Target, a bacterial phage ABA sandwich domain-containing protein: MDWTPISETAIWEKILLAESRMNAEQSRLWEWIKILPSKWQQTPWGDEGGGFWVVGLIGDFVLWFNDVEDGFNISHYKIHGHIEEYWCNQDELEWAIQSILNAIQMGYAANKCGPPIAGEYAADT

Starting nanobody: QLQLVESGGGLVQAGGSMRLSCAASRNLQGDESGWHRQAPGKQRELVAKIMAWISRWADSVKGRFTISRDNTKNTVYLQMNSLKVEDTAVYYCAAMVPGHFHYYWGQGTQVTVSS

Predicted structure:
Amino acid sequence: MDWTPISETAIWEKILLAESRMNAEQSRLWEWIKILPSKWQQTPWGDEGGGFWVVGLIGDFVLWFNDVEDGFNISHYKIHGHIEEYWCNQDELEWAIQSILNAIQMGYAANKCGPPIAGEYAADT
Amino acid sequence: QLQLVESGGGLVQAGGSMRLSCAASRNLQGDESGWHRQAPGKQRELVAKIMAWISRWADSVKGRFTISRDNTKNTVYLQMNSLKVEDTAVYYCAAMVPGHFHYYWGQGTQVTVSS
């Protein structure tokens, strides 16, 4: 499969355009998770292009651009610098941000349905 | 374990209308869900999707197709109006469970638009 990795300039252009489209809630989350774009390895799909651009990091997830499929994706990682999962979403950055917001909101809603589990503590900051 | 079953496809004349349904095995209220299509020899492409109260459409279908969701029936609908021959494709339902960040897919339903 032939693929030409996008430049750092191109990933910045995508970020800037997406930021112009974000609403206030999306911008707040993005501001907290964004990082300077950095190439992380992903085997095997990223090997030919030197990895994929990672632009955000939250917990054990990375927000990265699949320039083979032309879209932002969210994947687990175990080791810094290595993307564990390959996904082919073709979403703009602000849509990927919204999917994180949706996951947070639905997780909060689910937790409201039950009592605390024994040994459970208040969340640390 | 999310299962998606499409229905409503078939043959329709250009200019006509058709509604696709996607029945899910559980509630989709928190999920992103939508429709993609793949014409012969082409890559699968987004048609329309919805998450919470925001929607996205492909430019080629904007103004002609409407996506809606009935959470009481666990069903996502694609209303297709003013159909064109270039809308001919296999249409796939897709959903993303919150926090999974990848799609679960249905089996697809053929839509054929004749001139």

The site spans the target's helical stretch from E94 to G107, its strand residues F61 and I74, and its loop from W87 to E92. Numbering is sequential along each chain, not an antibody scheme, and residues are the binder's unless assigned to the target. Every structure and binding outcome here is computed rather than measured. Each trial edits the incumbent, the best design so far, and is compared with it.

Which way does binding move with E32L and M96Q?

Prediction: Downward. In CDR1, E32 lies against target W95 and hydrogen-bonds to it, while M96 in CDR3 grazes target N89. Leucine removes a like charge near target D91 but cannot keep the hydrogen bond. The variant has no reliable pose, and neither edit can be blamed alone.

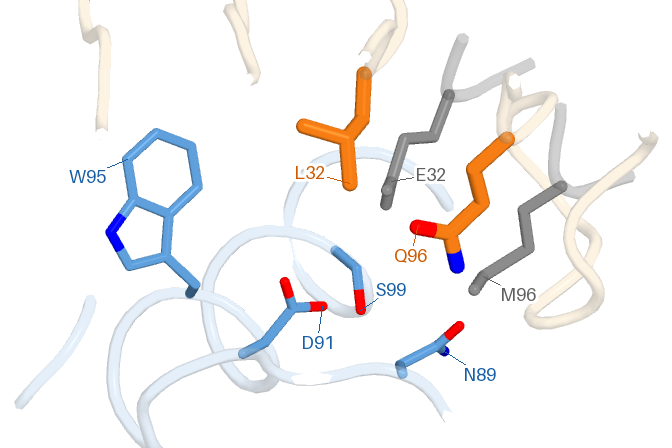
E32L and M96Q near target N89, D91 and W95, with old side chains gray, new ones orange and target residues blue. In every panel, a dashed line is a polar contact in that particular model; the discussion ignores those that don't recur across predictions.

What is the verdict on F101P?

Prediction: Unfavourable; binding falls. F101 in CDR3 nestles among target F61, I74, S99, I100 and A103, and its backbone hydrogen-bonds to target N89. Proline probably fills this largely hydrophobic patch poorly, and it also constrains the backbone.

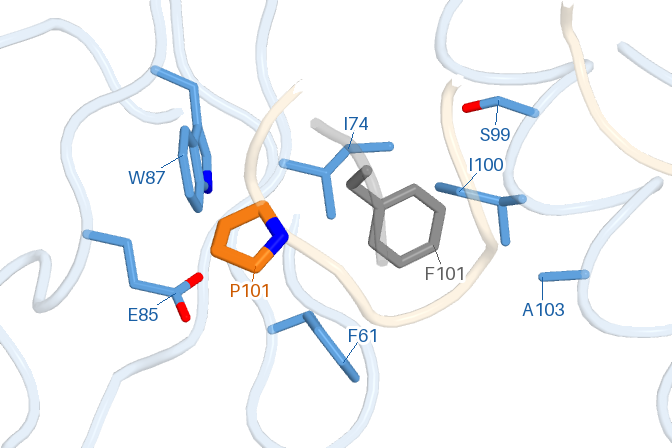
F101P overlaid on the incumbent's pose, near target F61, I74 and I100.

What do R56F and F101L do to affinity?

Prediction: They lower it. R56 in CDR2 forms a salt bridge with target E92 and leans on target W95. Phenylalanine lacks that charge, and leucine at 101 offers less surface than the ring it replaces. Either loss could matter.

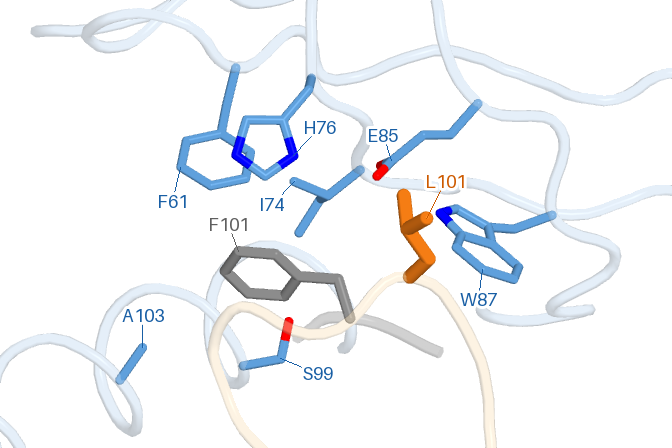
F101L overlaid on the incumbent's pose, near target F61 and I74.

In which direction do P98E and Y103D take binding?

Prediction: Downward. In CDR3, P98 rests on target A103 and M106, while Y103 only brushes target N89 and D91. One new acid would face nonpolar groups and the other a fellow acid, both plausible penalties.

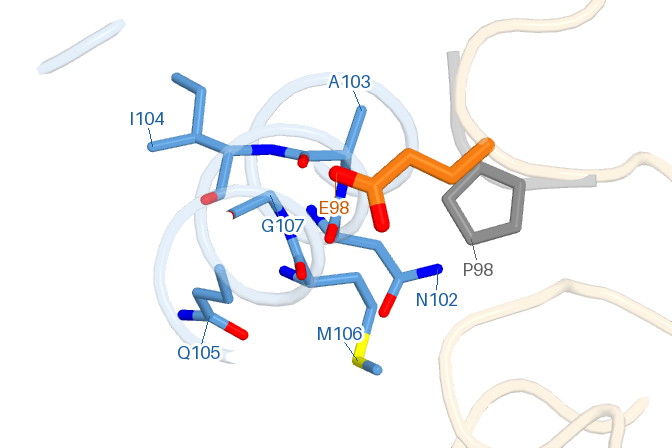
P98E overlaid on the incumbent's pose, near target A103 and M106.

What verdict does F101S earn?

Prediction: Unfavourable; binding drops. No dependable pose emerges. Small, polar serine presumably cannot cover target F61, I74 and I100 as phenylalanine does.

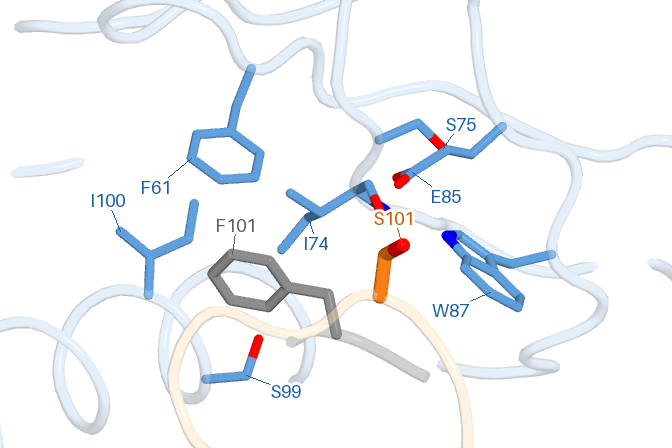
F101S overlaid on the incumbent's pose, near target F61, I74 and I100.

What does G30L do to affinity?

Prediction: It lowers it. The backbone of G30 in CDR1 hydrogen-bonds to target N102. Leucine may crowd the loop or restrict a shape that glycine allows, though the variant is placed too uncertainly to tell.

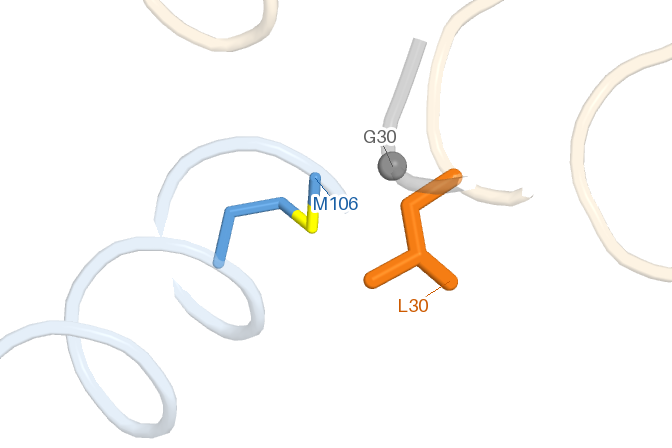
G30L beside target M106.

Which way does H102P move binding?

Prediction: Downward. H102 in CDR3 sits against target W87. Proline has neither an aromatic ring nor a backbone NH, so it may sacrifice that contact or distort the loop beside F101.

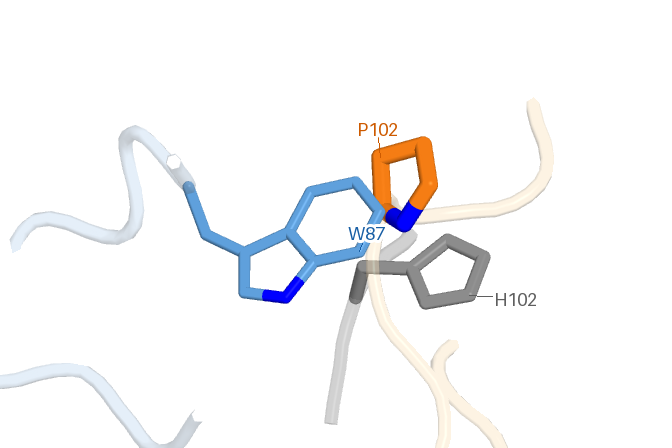
H102P overlaid on the incumbent's pose, beside target W87.

How does M51T fare?

Prediction: Unfavourably; binding declines. M51 in CDR2 stretches across target W95, Q98, S99 and N102. Short, branched threonine probably lacks the reach to follow that helix face.

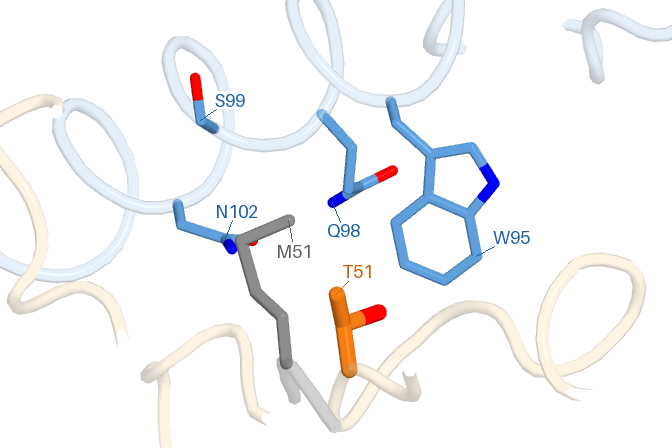
M51T with target W95, Q98, S99 and N102.

What does P98E alone do to affinity?

Prediction: It reduces it, even without Y103D. Target A103 and M106 likely suit proline's nonpolar ring better than a charge, and the loop may also need its rigidity.

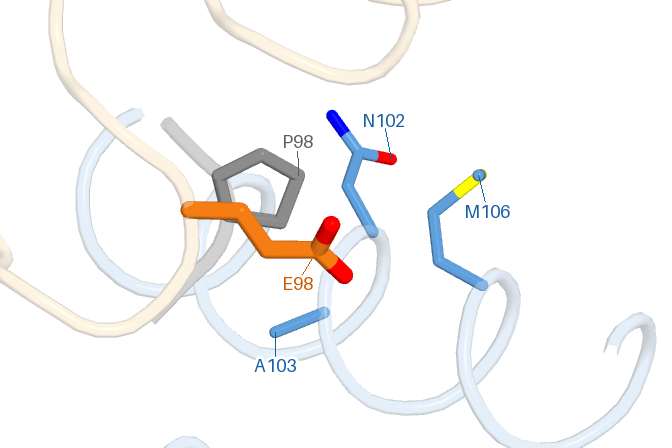
P98E with target N102, A103 and M106.

Where does binding go with G99W?

Prediction: Upward. G99 in CDR3 scarcely reaches target F61 and A103. Tryptophan presses against both, adds target I104 and hydrogen-bonds to the backbone of target A103. Its broad ring and NH donor appear to suit a hydrophobic surface with an available carbonyl. G99W joins the incumbent.

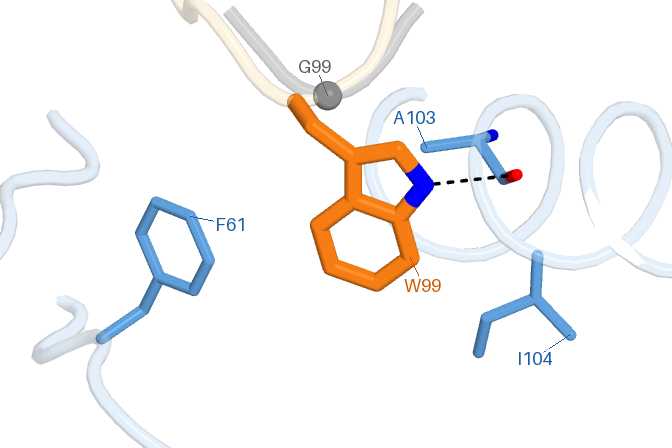
G99W with target F61, A103 and I104.

What is the verdict on F101S in this new incumbent?

Prediction: Strongly unfavourable; binding falls sharply. F101 still contacts target F61, I74, S99 and I100, and the serine variant finds no convincing placement. W99 apparently cannot stand in for it, although both touch target F61.

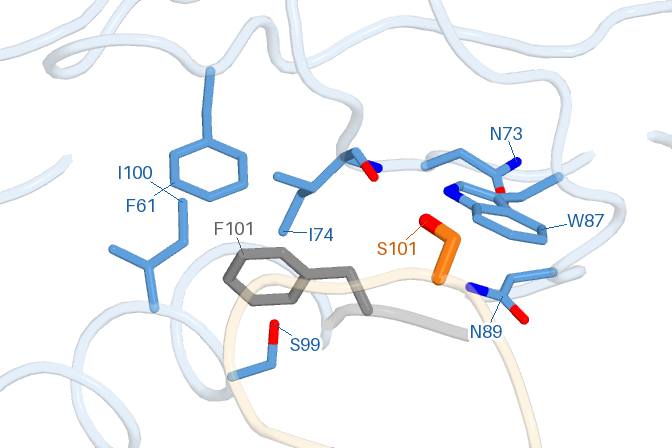
F101S overlaid on the incumbent's pose, near target F61, I74 and N89.

What does W99V do to affinity?

Prediction: It lowers it greatly. Valine is hydrophobic, but its side chain cannot hydrogen-bond to target A103 and is probably too short to span target F61 and I104. Like glycine, it suggests that this position rewards size, a donor or both.

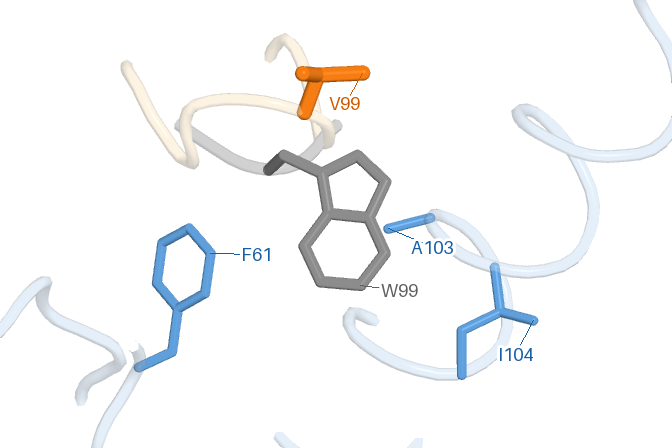
W99V with target F61, A103 and I104.

Which way does binding move with Q29W and E32Y?

Prediction: Upward. In CDR1, Q29 has no consistent partner, whereas W29 meets target M106. Y32 stays against target W95, giving up glutamate's hydrogen bond but removing its charge near target D91. The pose shifts: K49 gains a salt bridge with target E92, Y103 settles on target N89 and hydrogen-bonds to target D91, and R56 leaves target W95. Added packing and reduced repulsion may both help, but the trial cannot separate them. Both edits carry forward.

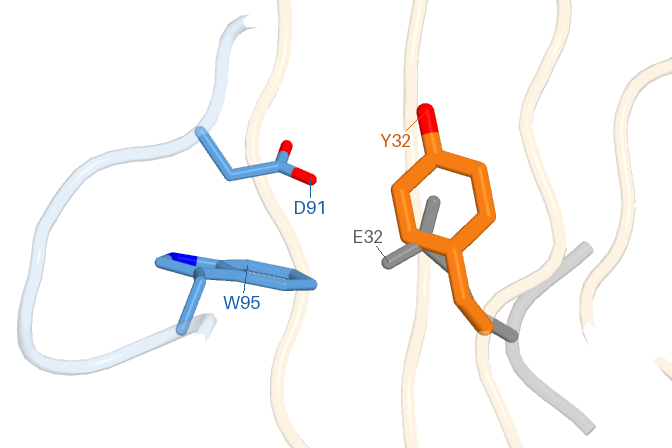
E32Y with target D91 and W95.

What verdict does I54M earn?

Prediction: Favourable; binding rises. In the incumbent, I54 of CDR2 contacts only target W95. Methionine also reaches target E94 and Q98, and neighbouring W53 now meets target N23. A longer, flexible chain seems to fit the helix better. I54M is kept.

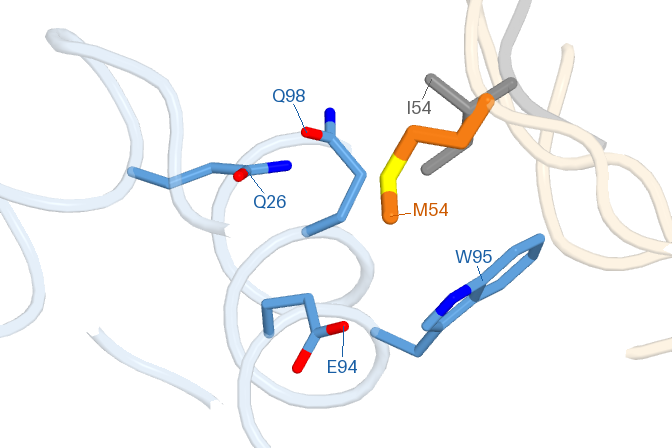
I54M with target E94, W95 and Q98.

What do P98N and Y103S do to affinity?

Prediction: They lower it greatly. Y103 now lies against target N89 and D91, hydrogen-bonding to both and to the backbone of target Q90. Serine is probably too short to maintain that network, while asparagine brings polarity to where P98 meets target A103 and M106. No trustworthy pose results, and either edit could be responsible.

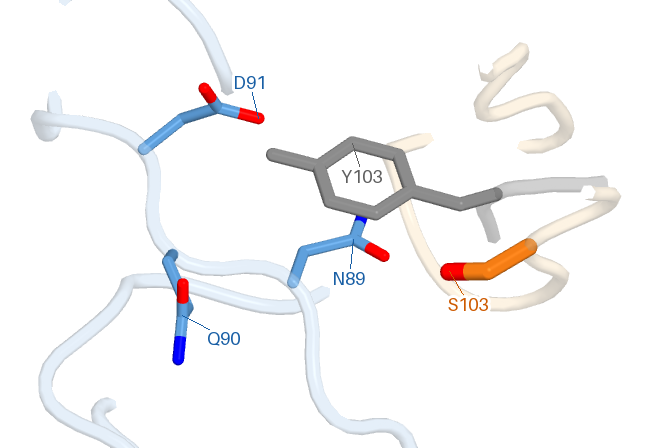
Y103S overlaid on the incumbent's pose, near target N89, Q90 and D91.

In which direction do F101Y and Y103R take binding?

Prediction: Steeply downward. Y101 keeps target F61, I74 and the backbone bond to target N89, but loses target S99, I100 and A103, perhaps because its hydroxyl fits poorly. R103 trades tyrosine's network for a salt bridge with target D91. Target N102 loses M51 and gains a bond to the G30 backbone. The new bonds seem insufficient compensation, though each edit's share is unknown.

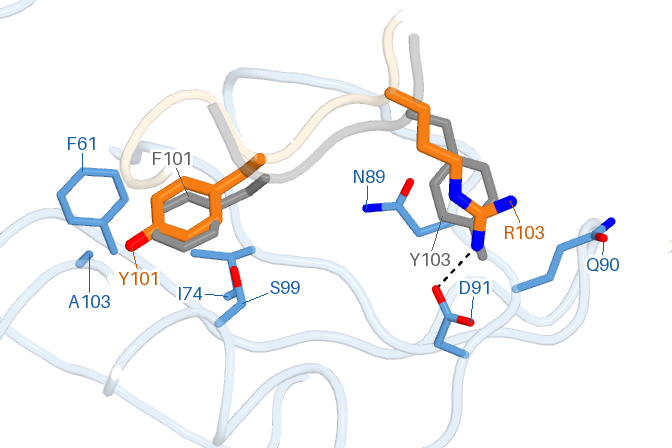
F101Y and Y103R with target F61, I74, N89 and D91.

How does Y32P fare?

Prediction: Unfavourably; binding weakens. Tyrosine's contact with target W95 disappears, and proline merely skims target S99. The G30 backbone gains a bond to target N102, but M51 loses target S99 and N102, and P98 loses target A103. The disturbance seems to spread beyond CDR1.

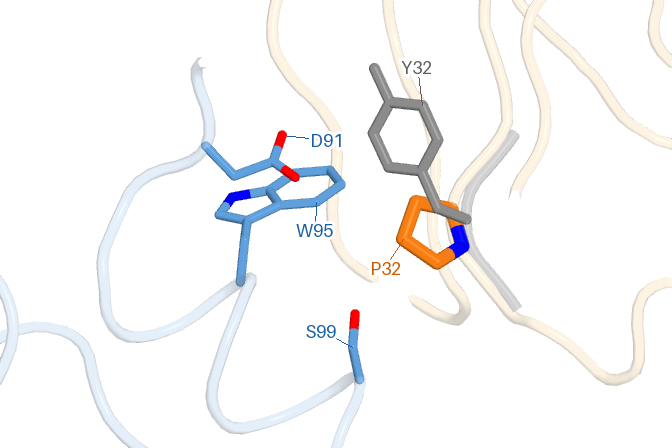
Y32P with target D91, W95 and S99.

What does Y103Q do to affinity?

Prediction: It lowers it. Glutamine still touches target N89 and hydrogen-bonds to target D91, but loses the hydrogen bonds to target N89 and Q90 and the packing against target D91. M51 also parts from target N102. Polarity alone apparently cannot replace tyrosine's ring and hydroxyl.

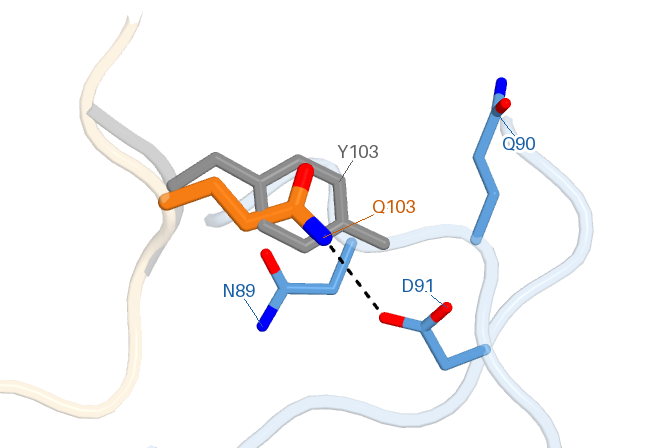
Y103Q with target N89, Q90 and D91.

The best design overall carries Q29W, E32Y, I54M and G99W: QLQLVESGGGLVQAGGSMRLSCAASRNLWGDYSGWHRQAPGKQRELVAKIMAWMSRWADSVKGRFTISRDNTKNTVYLQMNSLKVEDTAVYYCAAMVPWHFHYYWGQGTQVTVSS

It is predicted to bind far better than the start, with moderate confidence in the modelled interface.

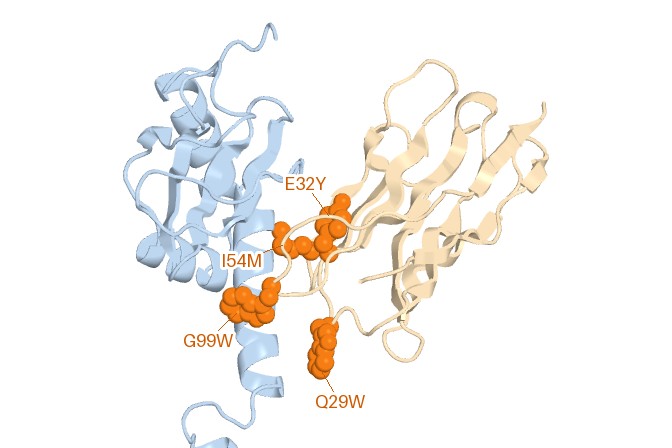
The final complex, with the target pale blue, the binder pale orange and side chains that differ from the start as orange spheres.

What does this target want from a binder?

The predictions favour aromatic side chains in CDR3: F101 on the hydrophobic patch around target F61 and I74, W99 covering target F61 and bonding to the backbone of target A103, H102 against target W87, and Y103 along target N89 to D91. Nonpolar P98 suits target A103 and M106.

Along the helix, they favour long, flexible M51 and M54 near target W95 and Q98, plus W29 and Y32, tested as a pair, against target M106 and W95 respectively. Positive K49 and R56 complement the acidic patch at target D91 and E92.

They argue against shrinking positions 51, 99, 101 or 103, placing an acid at 98, replacing G30 with leucine, or introducing proline at 32, 101 or 102.